# Shaping an antibody interface with the toxin RelE

The target is the addiction module toxin RelE from Desulfovibrionaceae: MNKVDWERPLTEDEKEFLEHMIEGLPNYIARQRVHIFLGGWFEGKTLANADLNGDGPRSMIKGGRRVLYETRDLVEWAIRYFGIKRIENKLLFVRARAA

The starting antibody Fv, with heavy (HC) and light (LC) chains each numbered sequentially: VH: QVQLVQSGAEVKKPGASVKVSCKAFGYTSADYSDHWVRQAPGQGLEWVGWIKGPDGRTNYAQKFQGRVTMTRDTSISTAYMELSRLRSDDTAVYYCARSDYDVLTGRLSVYWGQGTMVTVSS VL: DIQMTQSPSSVSASVGDRVTIACRASQSVFGQLNWYQQRPGKAPQLLIYAASVLHSGVPSRFSGSGSGTDFTLTINSLQPEDFATYYCQQSFGSSYTFGGGTKLEIK

Here is the predicted structure of the unmutated complex.
């Protein structure tokens, strides 16, 4: 079980990736729709499990039974949780092993 | 819904500049993006750039860096694209398009203007 | 800028056929890929976003799939109104490049 280290400053590559990724996404993403926008990265079950373990995104907005993530916080969480790697001068996510 | 109406056709000489306007009618969320896309006769679509956010951030395709400026006047709901140092291969229909995500559902809508023909000839 | 390569550049097919159009990105765009339909003389119209989500009002015979670098648009049971040019467009990051287009001609 991994703990996200929020005290670690993002690298320049991570900051670049964060800004590029969020520009094409809605400002908020509902938990049940994360797989639509970020599914090539991870499944919504992974995110829900991280939340249960206190290792999810820093912020969420609850409205009744809905959970919304601010997209910047969600993508930063994913960067810290899975990592990124530059291969052939391209930024790629390092997929974490299933829990 | 949103309707985008663009300024009329332009004929320009090489070396000149052109400024195309795109006026929006109807409801838009506060956080939308306006894009400019061009299409030369018989050719495919080519993205020129976008302008978005309340601060009017822009990003341009590398090909147009230094020649294109995108601005907007929110008081009249109008976006502008200015392309300078025109050459004959800039002859194209220039479209504006607005990307808007529904805040609640996350569904994307893209609205297109009718296109503006810009002809560059000597 | 991310390069988008579409294939084929054109295809002829009959009503009722299944047509598949491929789109490849020069680097991962994750799931951030859109498909547009452009009929002759008209502005493009959004068909699919986020690789696989149909835009409101788009018939279910259209589907999109893929992630990362390789994407596919499929039209099941081709109809006469599907005569058009189709473009993929990546929306990852700060640039929004288009593929070269696929012209679909119905016999």
């Amino acid at each position: 079980m991994n703990k996200v280290d929020w005290e670690r400053p993002l690298t320049e590559d991570e900051k670049e990736f964060l800004e590029h990724m969020i520009e094409g996404l809605p400002n908020y993403i509902a938990r049940q729709r994360v797989h639509i926008f970020l599914g090539g990265w991870f499944e919504g079950k992974t995110l829900a499990n991280a939340d249960l373990n206190g290792d999810g995104p820093r912020s969420m907005i609850k409205g009744g039974r809905r959970v919304l993530y601010e997209t910047r916080d969600l993508v930063e969480w994913a960067i810290r949780y899975f990592g990124i790697k530059r291969i052939e001068n391209k930024l790629l996510f390092v997929r974490a092993r299933a829990a | 819904q949103v309707q985008l109406v663009q300024s009329g056709a332009e004929v320009k000489k090489p070396g000149a500049s052109v400024k195309v306007s795109c006026k929006a009618f109807g409801y838009t969320s506060a956080d939308y993006s306006d894009h400019w896309v061009r299409q030369a006769p018989g050719q495919g679509l080519e993205w020129v750039g976008w302008i978005k956010g309340p601060d009017g951030r822009t990003n341009y395709a590398q090909k147009f860096q230094g020649r294109v400026t995108m601005t907007r006047d929110t008081s009249i709901s109008t976006a502008y694209m200015e392309l300078s140092r025109l050459r004959s291969d800039d002859t194209a229909v220039y479209y504006c398009a607005r990307s808007d995500y529904d805040v609640l559902t996350g569904r994307l809508s893209v609205y297109w203007g009718q296109g503006t023909m810009v002809t560059v000839s000597s | 800028d991310i390069q988008m390569t579409q294939s084929p550049s054109s295809v002829s097919a009959s009503v009722g056929d299944r047509v598949t159009i491929a789109c490849r990105a020069s680097q991962s765009v994750f799931g951030q890929l859109n498909w547009y339909q452009q009929r002759p003389g008209k502005a493009p119209q959004l068909l699919i976003y986020a690789a696989s989500v149909l835009h409101s009002g788009v018939p279910s015979r259209f589907s999109g799939s893929g992630s990362g670098t390789d994407f596919t648009l499929t039209i099941n049971s081709l109809q006469p109104e599907d005569f058009a040019t189709y473009y993929c467009q990546q929306s990852f990051g700060s640039s929004y490049t288009f593929g070269g287009g696929t012209k679909l001609e119905i016999k």

All structures and mutation effects described here come from computation, not from experiment.

## The light chain around target residues 23 to 25

The first variant is LC Gln32→Asn, in CDR-L1, where the glutamine rests against target Leu25. It is predicted to destabilize the complex strongly. No reliable binding mode emerges, perhaps because asparagine holds the same amide on too short a reach.

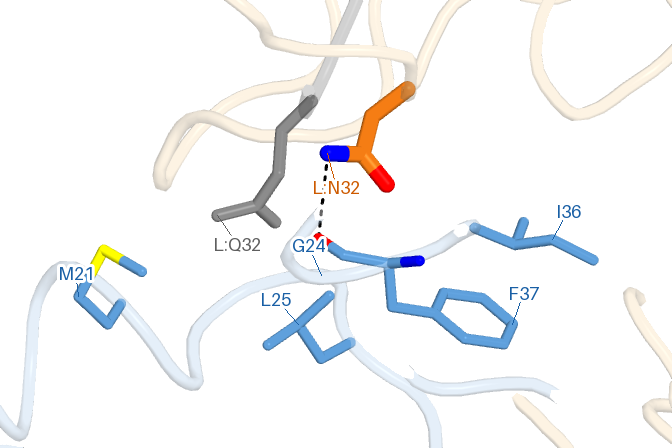
LC Gln32→Asn near target Met21 and Leu25, with the old side chain gray, the new one orange and target residues blue. Dashes in these pictures mark polar contacts in a single prediction; the description keeps to bonds found in a majority of the models.

LC Tyr96→Gly changes a CDR-L3 residue that hydrogen-bonds to the backbone of target Glu23. The prediction is a less stable complex. Its geometry is uncertain, but removing the ring probably leaves a gap and loosens the loop.

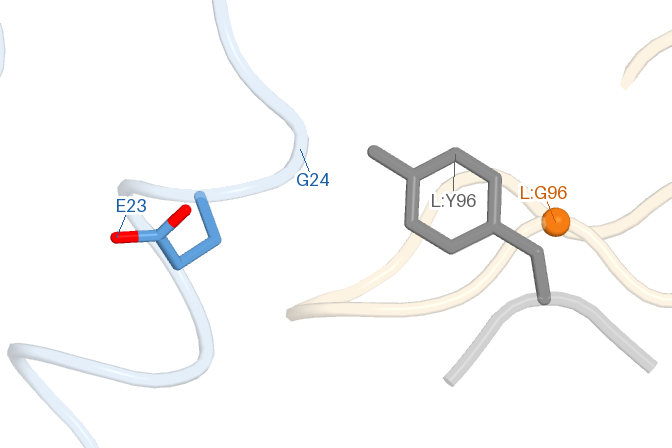
LC Tyr96→Gly beside target Glu23 and Gly24.

## CDR-H3 and the surrounding loops

HC Gly106→Leu adds a side chain where CDR-H3 only grazes target Arg33 and Phe37. This is predicted to be strongly destabilizing, and the antibody cannot be placed with confidence. A branched, nonpolar group may fit poorly beside the charged arginine.

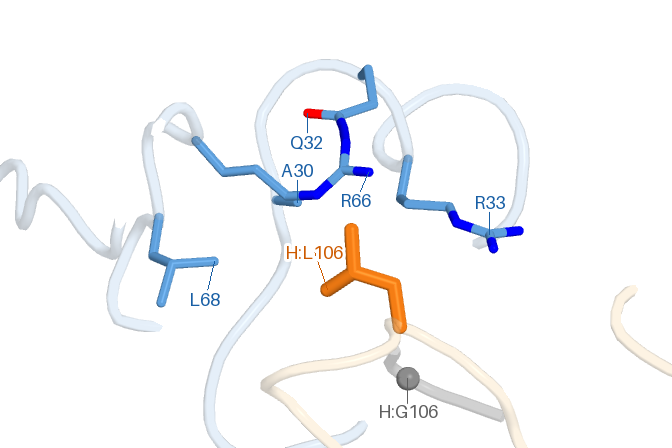
HC Gly106→Leu near target Ala30, Arg33 and Arg66.

The next variant combines HC Lys52→Arg with LC Gln32→Tyr, Gly93→Tyr and Ser94→Asn. The lysine holds target Glu23 by a salt bridge and a hydrogen bond to its backbone, while LC Gln32 meets target Leu25. LC Gly93 shares a backbone hydrogen bond with target His20, which LC Ser94 brushes. Predicted stability falls sharply. The two tyrosines may crowd the interface, though there is no dependable structure to show it.

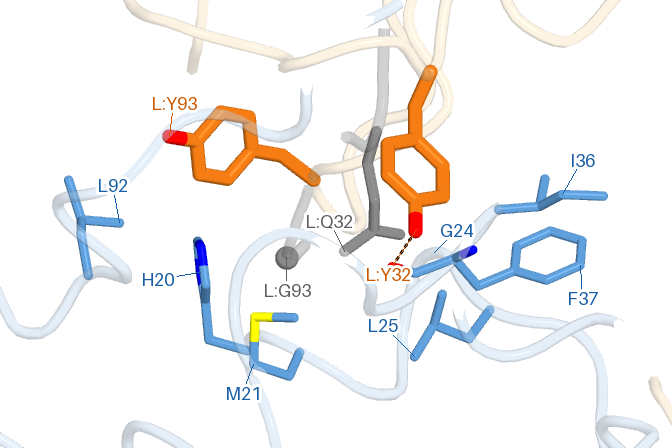
LC Gln32→Tyr and Gly93→Tyr around target His20, Met21 and Leu25.

HC Tyr101→Trp replaces a ring that lies against target Leu25, Pro26 and Phe37 and hydrogen-bonds to the backbone of target Gly24. The mutation is predicted to stabilize the complex strongly and enters the working design. Tryptophan gives up the hydrogen bond but keeps the packing, so its broader ring probably covers this hydrophobic patch better. Elsewhere, the HC Gly106 backbone gains a hydrogen bond to target Arg33, and LC Phe92 settles against target His20.

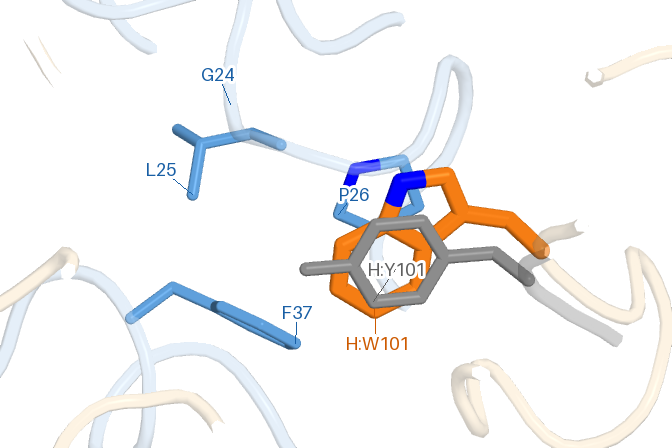
HC Tyr101→Trp with target Gly24, Leu25, Pro26 and Phe37.

HC Lys52→Thr and Thr105→Asp alter, respectively, a salt-bridge partner of target Glu23 and a residue whose backbone bonds to target Arg33. The pair is predicted to destabilize the complex. HC Asp105 keeps the backbone bond without forming a salt bridge, and HC Thr52 makes no lasting contact. Hydrogen bonds also vanish from HC Gly106 and LC Tyr49 to target Arg33, and from LC Gln32 to target Met21. The lost charge pair is one plausible cost.

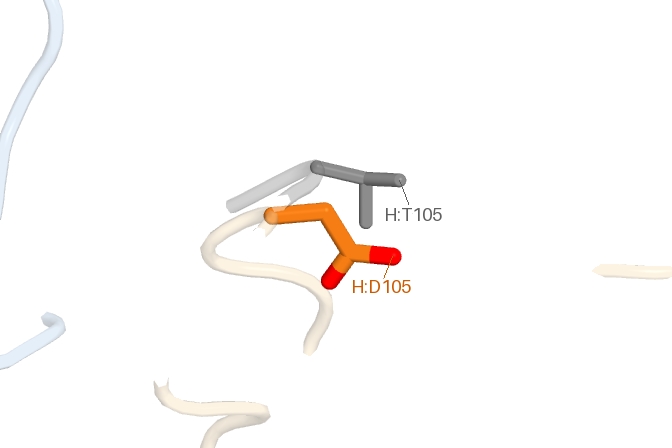
HC Thr105→Asp, with no target residue near enough to draw.

HC Asp31→Tyr, Trp50→Tyr, Trp101→Leu and Gly106→Asn come together. On the target, the old residues respectively hydrogen-bond to Asn27, lean on Glu23, cover the Leu25 patch and bond to Arg33. A large destabilization is predicted, with no trustworthy arrangement of the partners. Smaller side chains at HC 50 and 101 may sacrifice packing, but the effects cannot be separated.

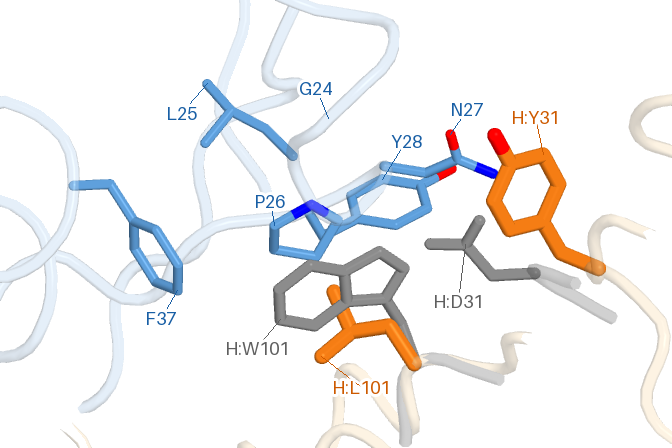
HC Trp101→Leu and Asp31→Tyr, overlaid on the working design's pose near target Pro26, Asn27 and Phe37.

Another variant joins HC Asp55→Arg and Trp101→Tyr with LC Gln32→Leu and His55→Glu. Neither position 55 has a steady target contact. The tryptophan covers the hydrophobic patch, and the glutamine bonds to the target Met21 backbone while touching Gly24 and Leu25. The set is predicted to destabilize the complex greatly. Its contacts are unresolved, but undoing the tryptophan gain and removing the amide probably both contribute.

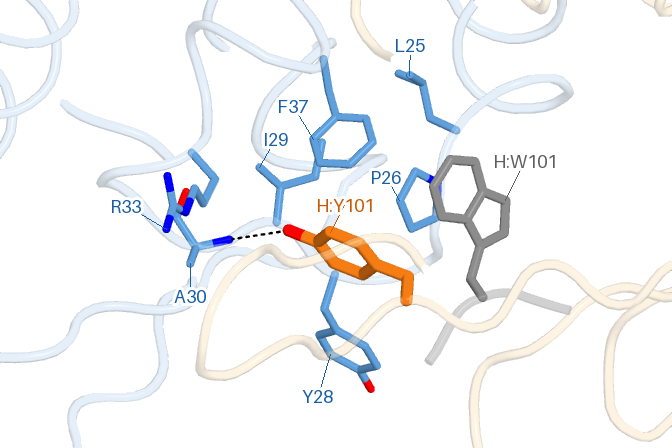
HC Trp101→Tyr near target Leu25, Pro26 and Phe37.

HC Lys52→Gln accompanies LC Gln27→Leu, Phe92→Arg and Gly93→Thr. The lysine pairs with target Glu23, the phenylalanine sits on target Phe17, His20 and Met21, and the other two make only glancing contacts. The complex is predicted to be much less stable and has no well-defined geometry. Losing a salt bridge while putting a charge on a largely nonpolar helix face could explain this.

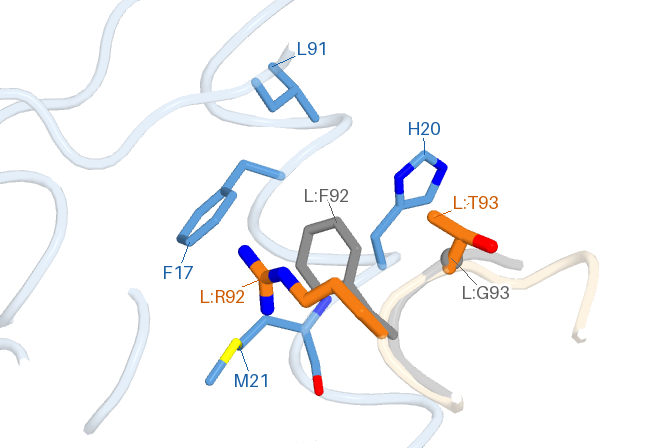
LC Phe92→Arg and Gly93→Thr, overlaid on the working design's pose beside target Phe17, His20 and Met21.

## The target surface from Tyr28 to Gly39

HC Gly106→Gln and LC Ser91→Leu change residues whose backbones hydrogen-bond to target Arg33 and Gly24, respectively. Together they are predicted to stabilize the complex, and both are carried forward. The glutamine bonds to the backbone of target Ala30 and packs along Pro26, Tyr28, Ile29, Ala30, Arg33 and Phe37, whereas the leucine scarcely reaches target Gly24. A flexible side chain with a polar tip seems suited to this exposed backbone, although glutamine is not tested alone.

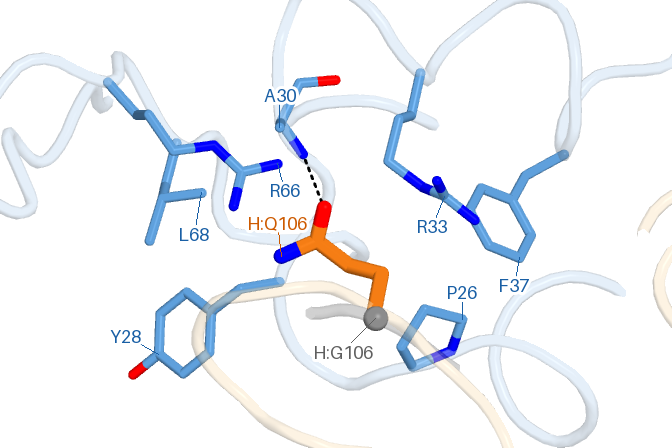
HC Gly106→Gln among target Tyr28, Ala30, Arg33 and Phe37.

HC Thr105→Ala is combined with LC Gly31→Val, Ala50→Val and Tyr96→Trp. On the target, the threonine's backbone bonds to Arg33, the glycine skims Gly39, the alanine touches Phe37 and the tyrosine bonds to the Glu23 backbone. The variant is predicted to be stabilizing and becomes the working design. Both valines pack against target Phe37, with LC Val31 also meeting target Gly39. LC Trp96 lies over target Glu23 and Gly24, and HC Ala105 has no persistent contact. HC Gln106 trades some packing for a bond to the target Tyr28 backbone. Added nonpolar contact plausibly outweighs the lost hydrogen bonds.

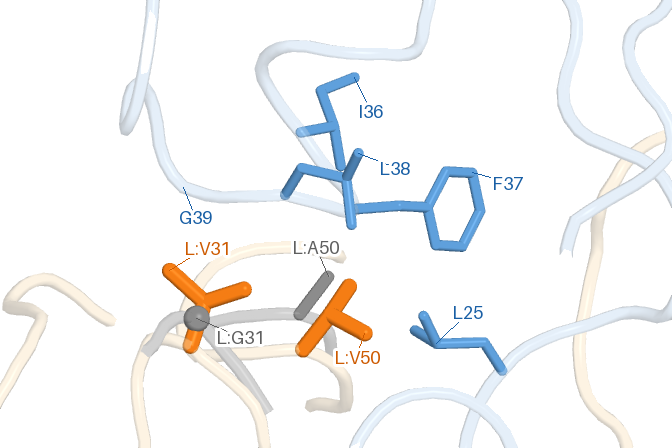
LC Gly31→Val and Ala50→Val near target Ile36, Phe37 and Gly39.

Next come HC Trp50→His and Gln106→Trp with LC Leu91→His and Gly93→Asn. HC Trp50 rests on target Glu23, HC Gln106 bonds to the target backbone at Tyr28 and Ala30, and both LC residues lightly touch target His20. Strong destabilization is predicted. HC Trp106 reaches target Ala30, Arg33 and Leu68 but lacks the glutamine's bonds, while HC His50 hardly meets target Glu23 and LC Trp96 loses its packing. New contacts from LC His91 to target Gly24 and LC Asn93 to target His20 apparently cannot compensate.

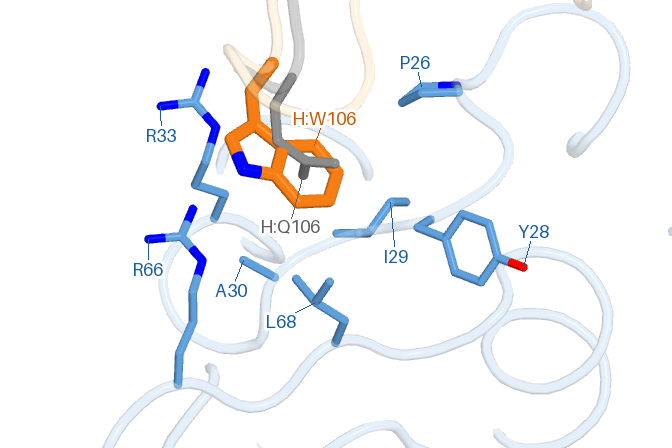
HC Gln106→Trp near target Ala30, Arg33 and Leu68.

HC Trp101→Tyr and Gln106→Asp, at the hydrophobic patch and the adjoining target backbone, are paired with LC Ser94→Arg and Ser95→Pro. The first serine grazes target His20, and the second has no steady partner. Predicted stability drops. Salt bridges form from HC Asp106 to target Arg33 and from LC Arg94 to target Glu23, but HC Lys52 loses its own. The glutamine's hydrogen bonds, the packing of HC 101 on target Leu25 and the LC contacts with target Lys90 also go, probably costing more than the new contacts return.

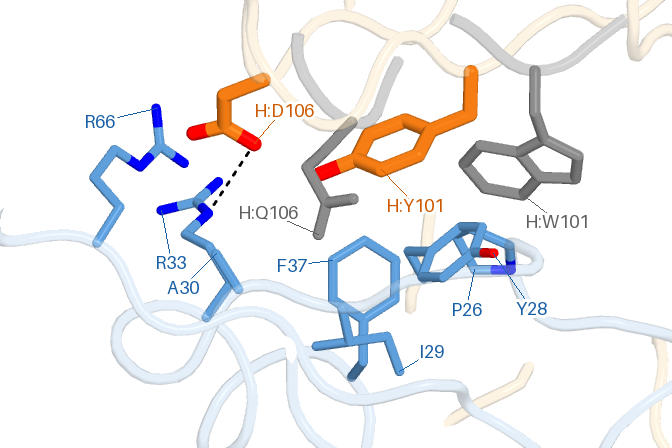
HC Gln106→Asp and Trp101→Tyr with target Pro26, Arg33 and Phe37.

HC Ala105→Thr restores threonine at a position with no steady contact. It is predicted to leave stability essentially unchanged, so alanine stays. The backbone bond to target Arg33 returns as HC Gln106 loses its bond to target Tyr28, possibly an even trade.

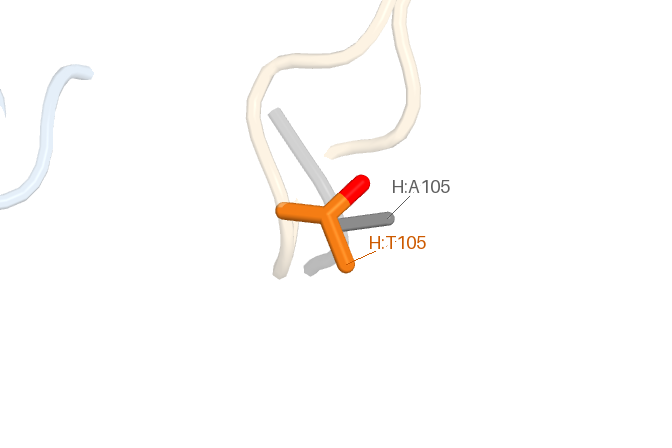
HC Ala105→Thr, with no target residue within drawing range.

## Light-chain loops and HC position 106

LC Ser28→Ala and Phe30→Tyr change a serine with no regular partner and a ring nestled among target Phe17, Met21, Trp41 and Phe93. The predicted effect is about neutral, and neither is kept. Tyrosine retains target Phe17 and Met21 and bonds to the Leu91 backbone. That may offset the lost aromatic contacts and a lost bond from LC Ser26 to target Lys90.

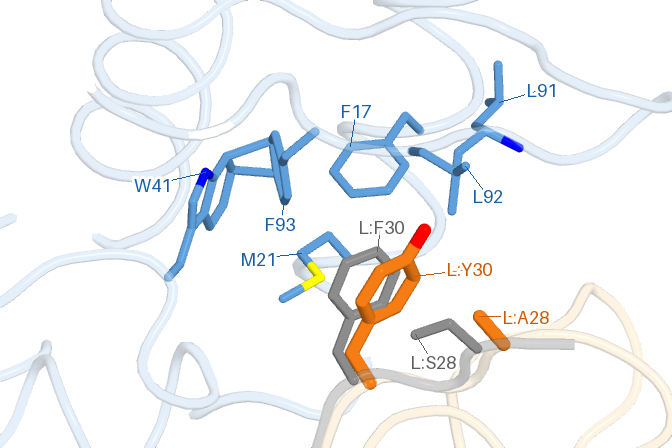
LC Phe30→Tyr and Ser28→Ala near target Phe17, Met21, Trp41 and Leu91.

LC Ser94→Gln lengthens a residue at the fringe of target His20. Predicted stability hardly moves, and serine remains. The glutamine's contact is just as faint, which suggests it adds little.

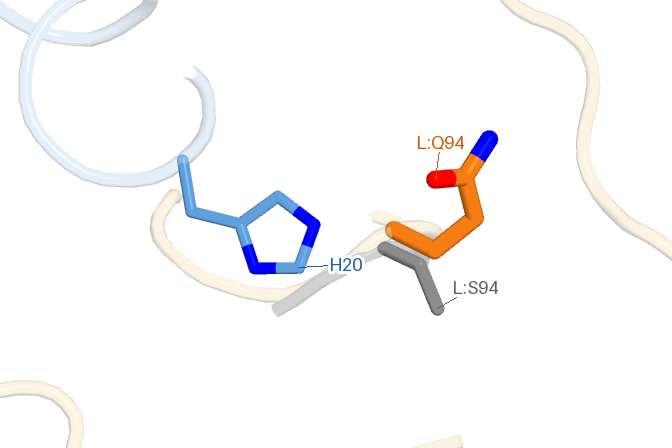
LC Ser94→Gln beside target His20.

HC Gln106→Asp comes with LC Val31→Gly, Gln32→Phe and Val50→Ala. Both glutamines hydrogen-bond to target backbone, and both valines press on target Phe37. The combination is predicted to destabilize the complex severely. No convincing binding mode remains, plausibly because polar and nonpolar anchors are removed at once.

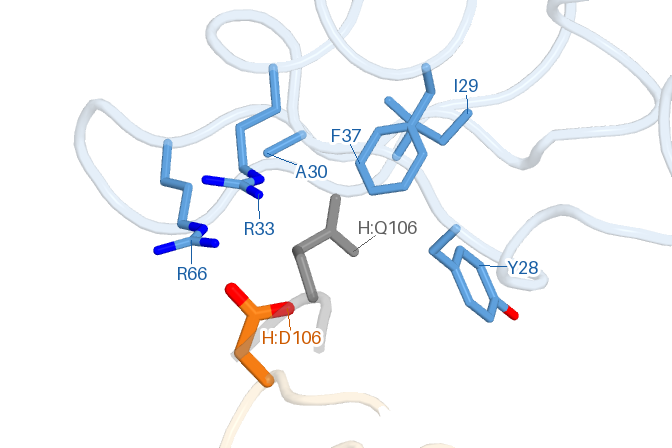
HC Gln106→Asp, overlaid on the working design's pose near target Tyr28, Ala30 and Arg33.

HC Gln106→Tyr and LC Phe30→Val replace the amide bonded to target Tyr28 and Ala30 and the ring in the target's aromatic cluster. A large loss of stability is predicted. Tyrosine packs against target Ala30, Arg33 and Leu68 without those bonds, and valine reaches only target Met21. Either loss could be responsible.

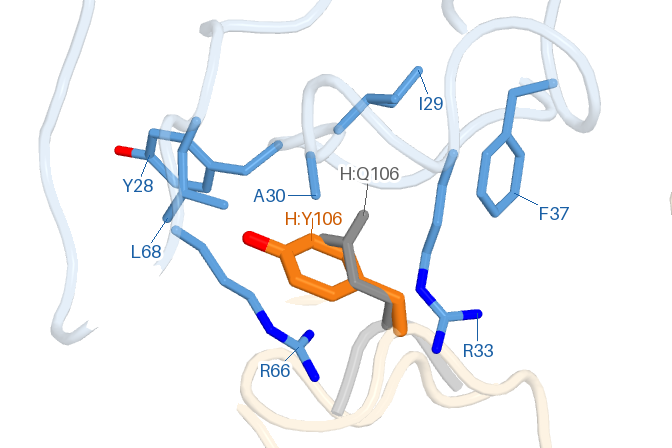
HC Gln106→Tyr near target Ala30, Arg33 and Leu68.

## The whole interface

The best design carries HC Tyr101→Trp, Thr105→Ala and Gly106→Gln with LC Gly31→Val, Ala50→Val, Ser91→Leu and Tyr96→Trp. Its interface is confidently modelled, and its complex is predicted to be far more stable than the starting one.

Its sequence is: VH: QVQLVQSGAEVKKPGASVKVSCKAFGYTSADYSDHWVRQAPGQGLEWVGWIKGPDGRTNYAQKFQGRVTMTRDTSISTAYMELSRLRSDDTAVYYCARSDWDVLAQRLSVYWGQGTMVTVSS VL: DIQMTQSPSSVSASVGDRVTIACRASQSVFVQLNWYQQRPGKAPQLLIYVASVLHSGVPSRFSGSGSGTDFTLTINSLQPEDFATYYCQQLFGSSWTFGGGTKLEIK

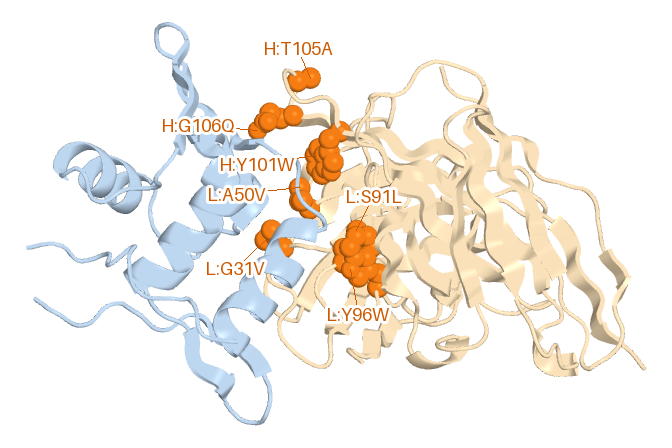
The whole complex, with the target pale blue, the antibody pale orange and side chains that differ from the start as orange spheres.

The predictions favor broad nonpolar cover of target Leu25, Pro26 and Phe37, most clearly by tryptophan at HC 101. Valines at LC 31 and 50 and tryptophan at LC 96 are supported as a group. Aromatic rings at LC 30 and 92 appear to suit the target helix bearing Phe17 and Met21.

For polar contacts, they favor glutamines at LC 32 and HC 106, long enough to hydrogen-bond to target backbone. Target Glu23 appears best served by positive charges at HC 52 and 57, with HC Trp50 alongside. There is latitude for alanine or threonine at HC 105 and serine or glutamine at LC 94.

The predictions argue against asparagine at LC 32, glycine at LC 96 and leucine at HC 106. Less directly, the combined variants disfavor aromatics or aspartate at HC 106, shrinking the packing rings, and adding salt bridges at the expense of existing packing and hydrogen bonds.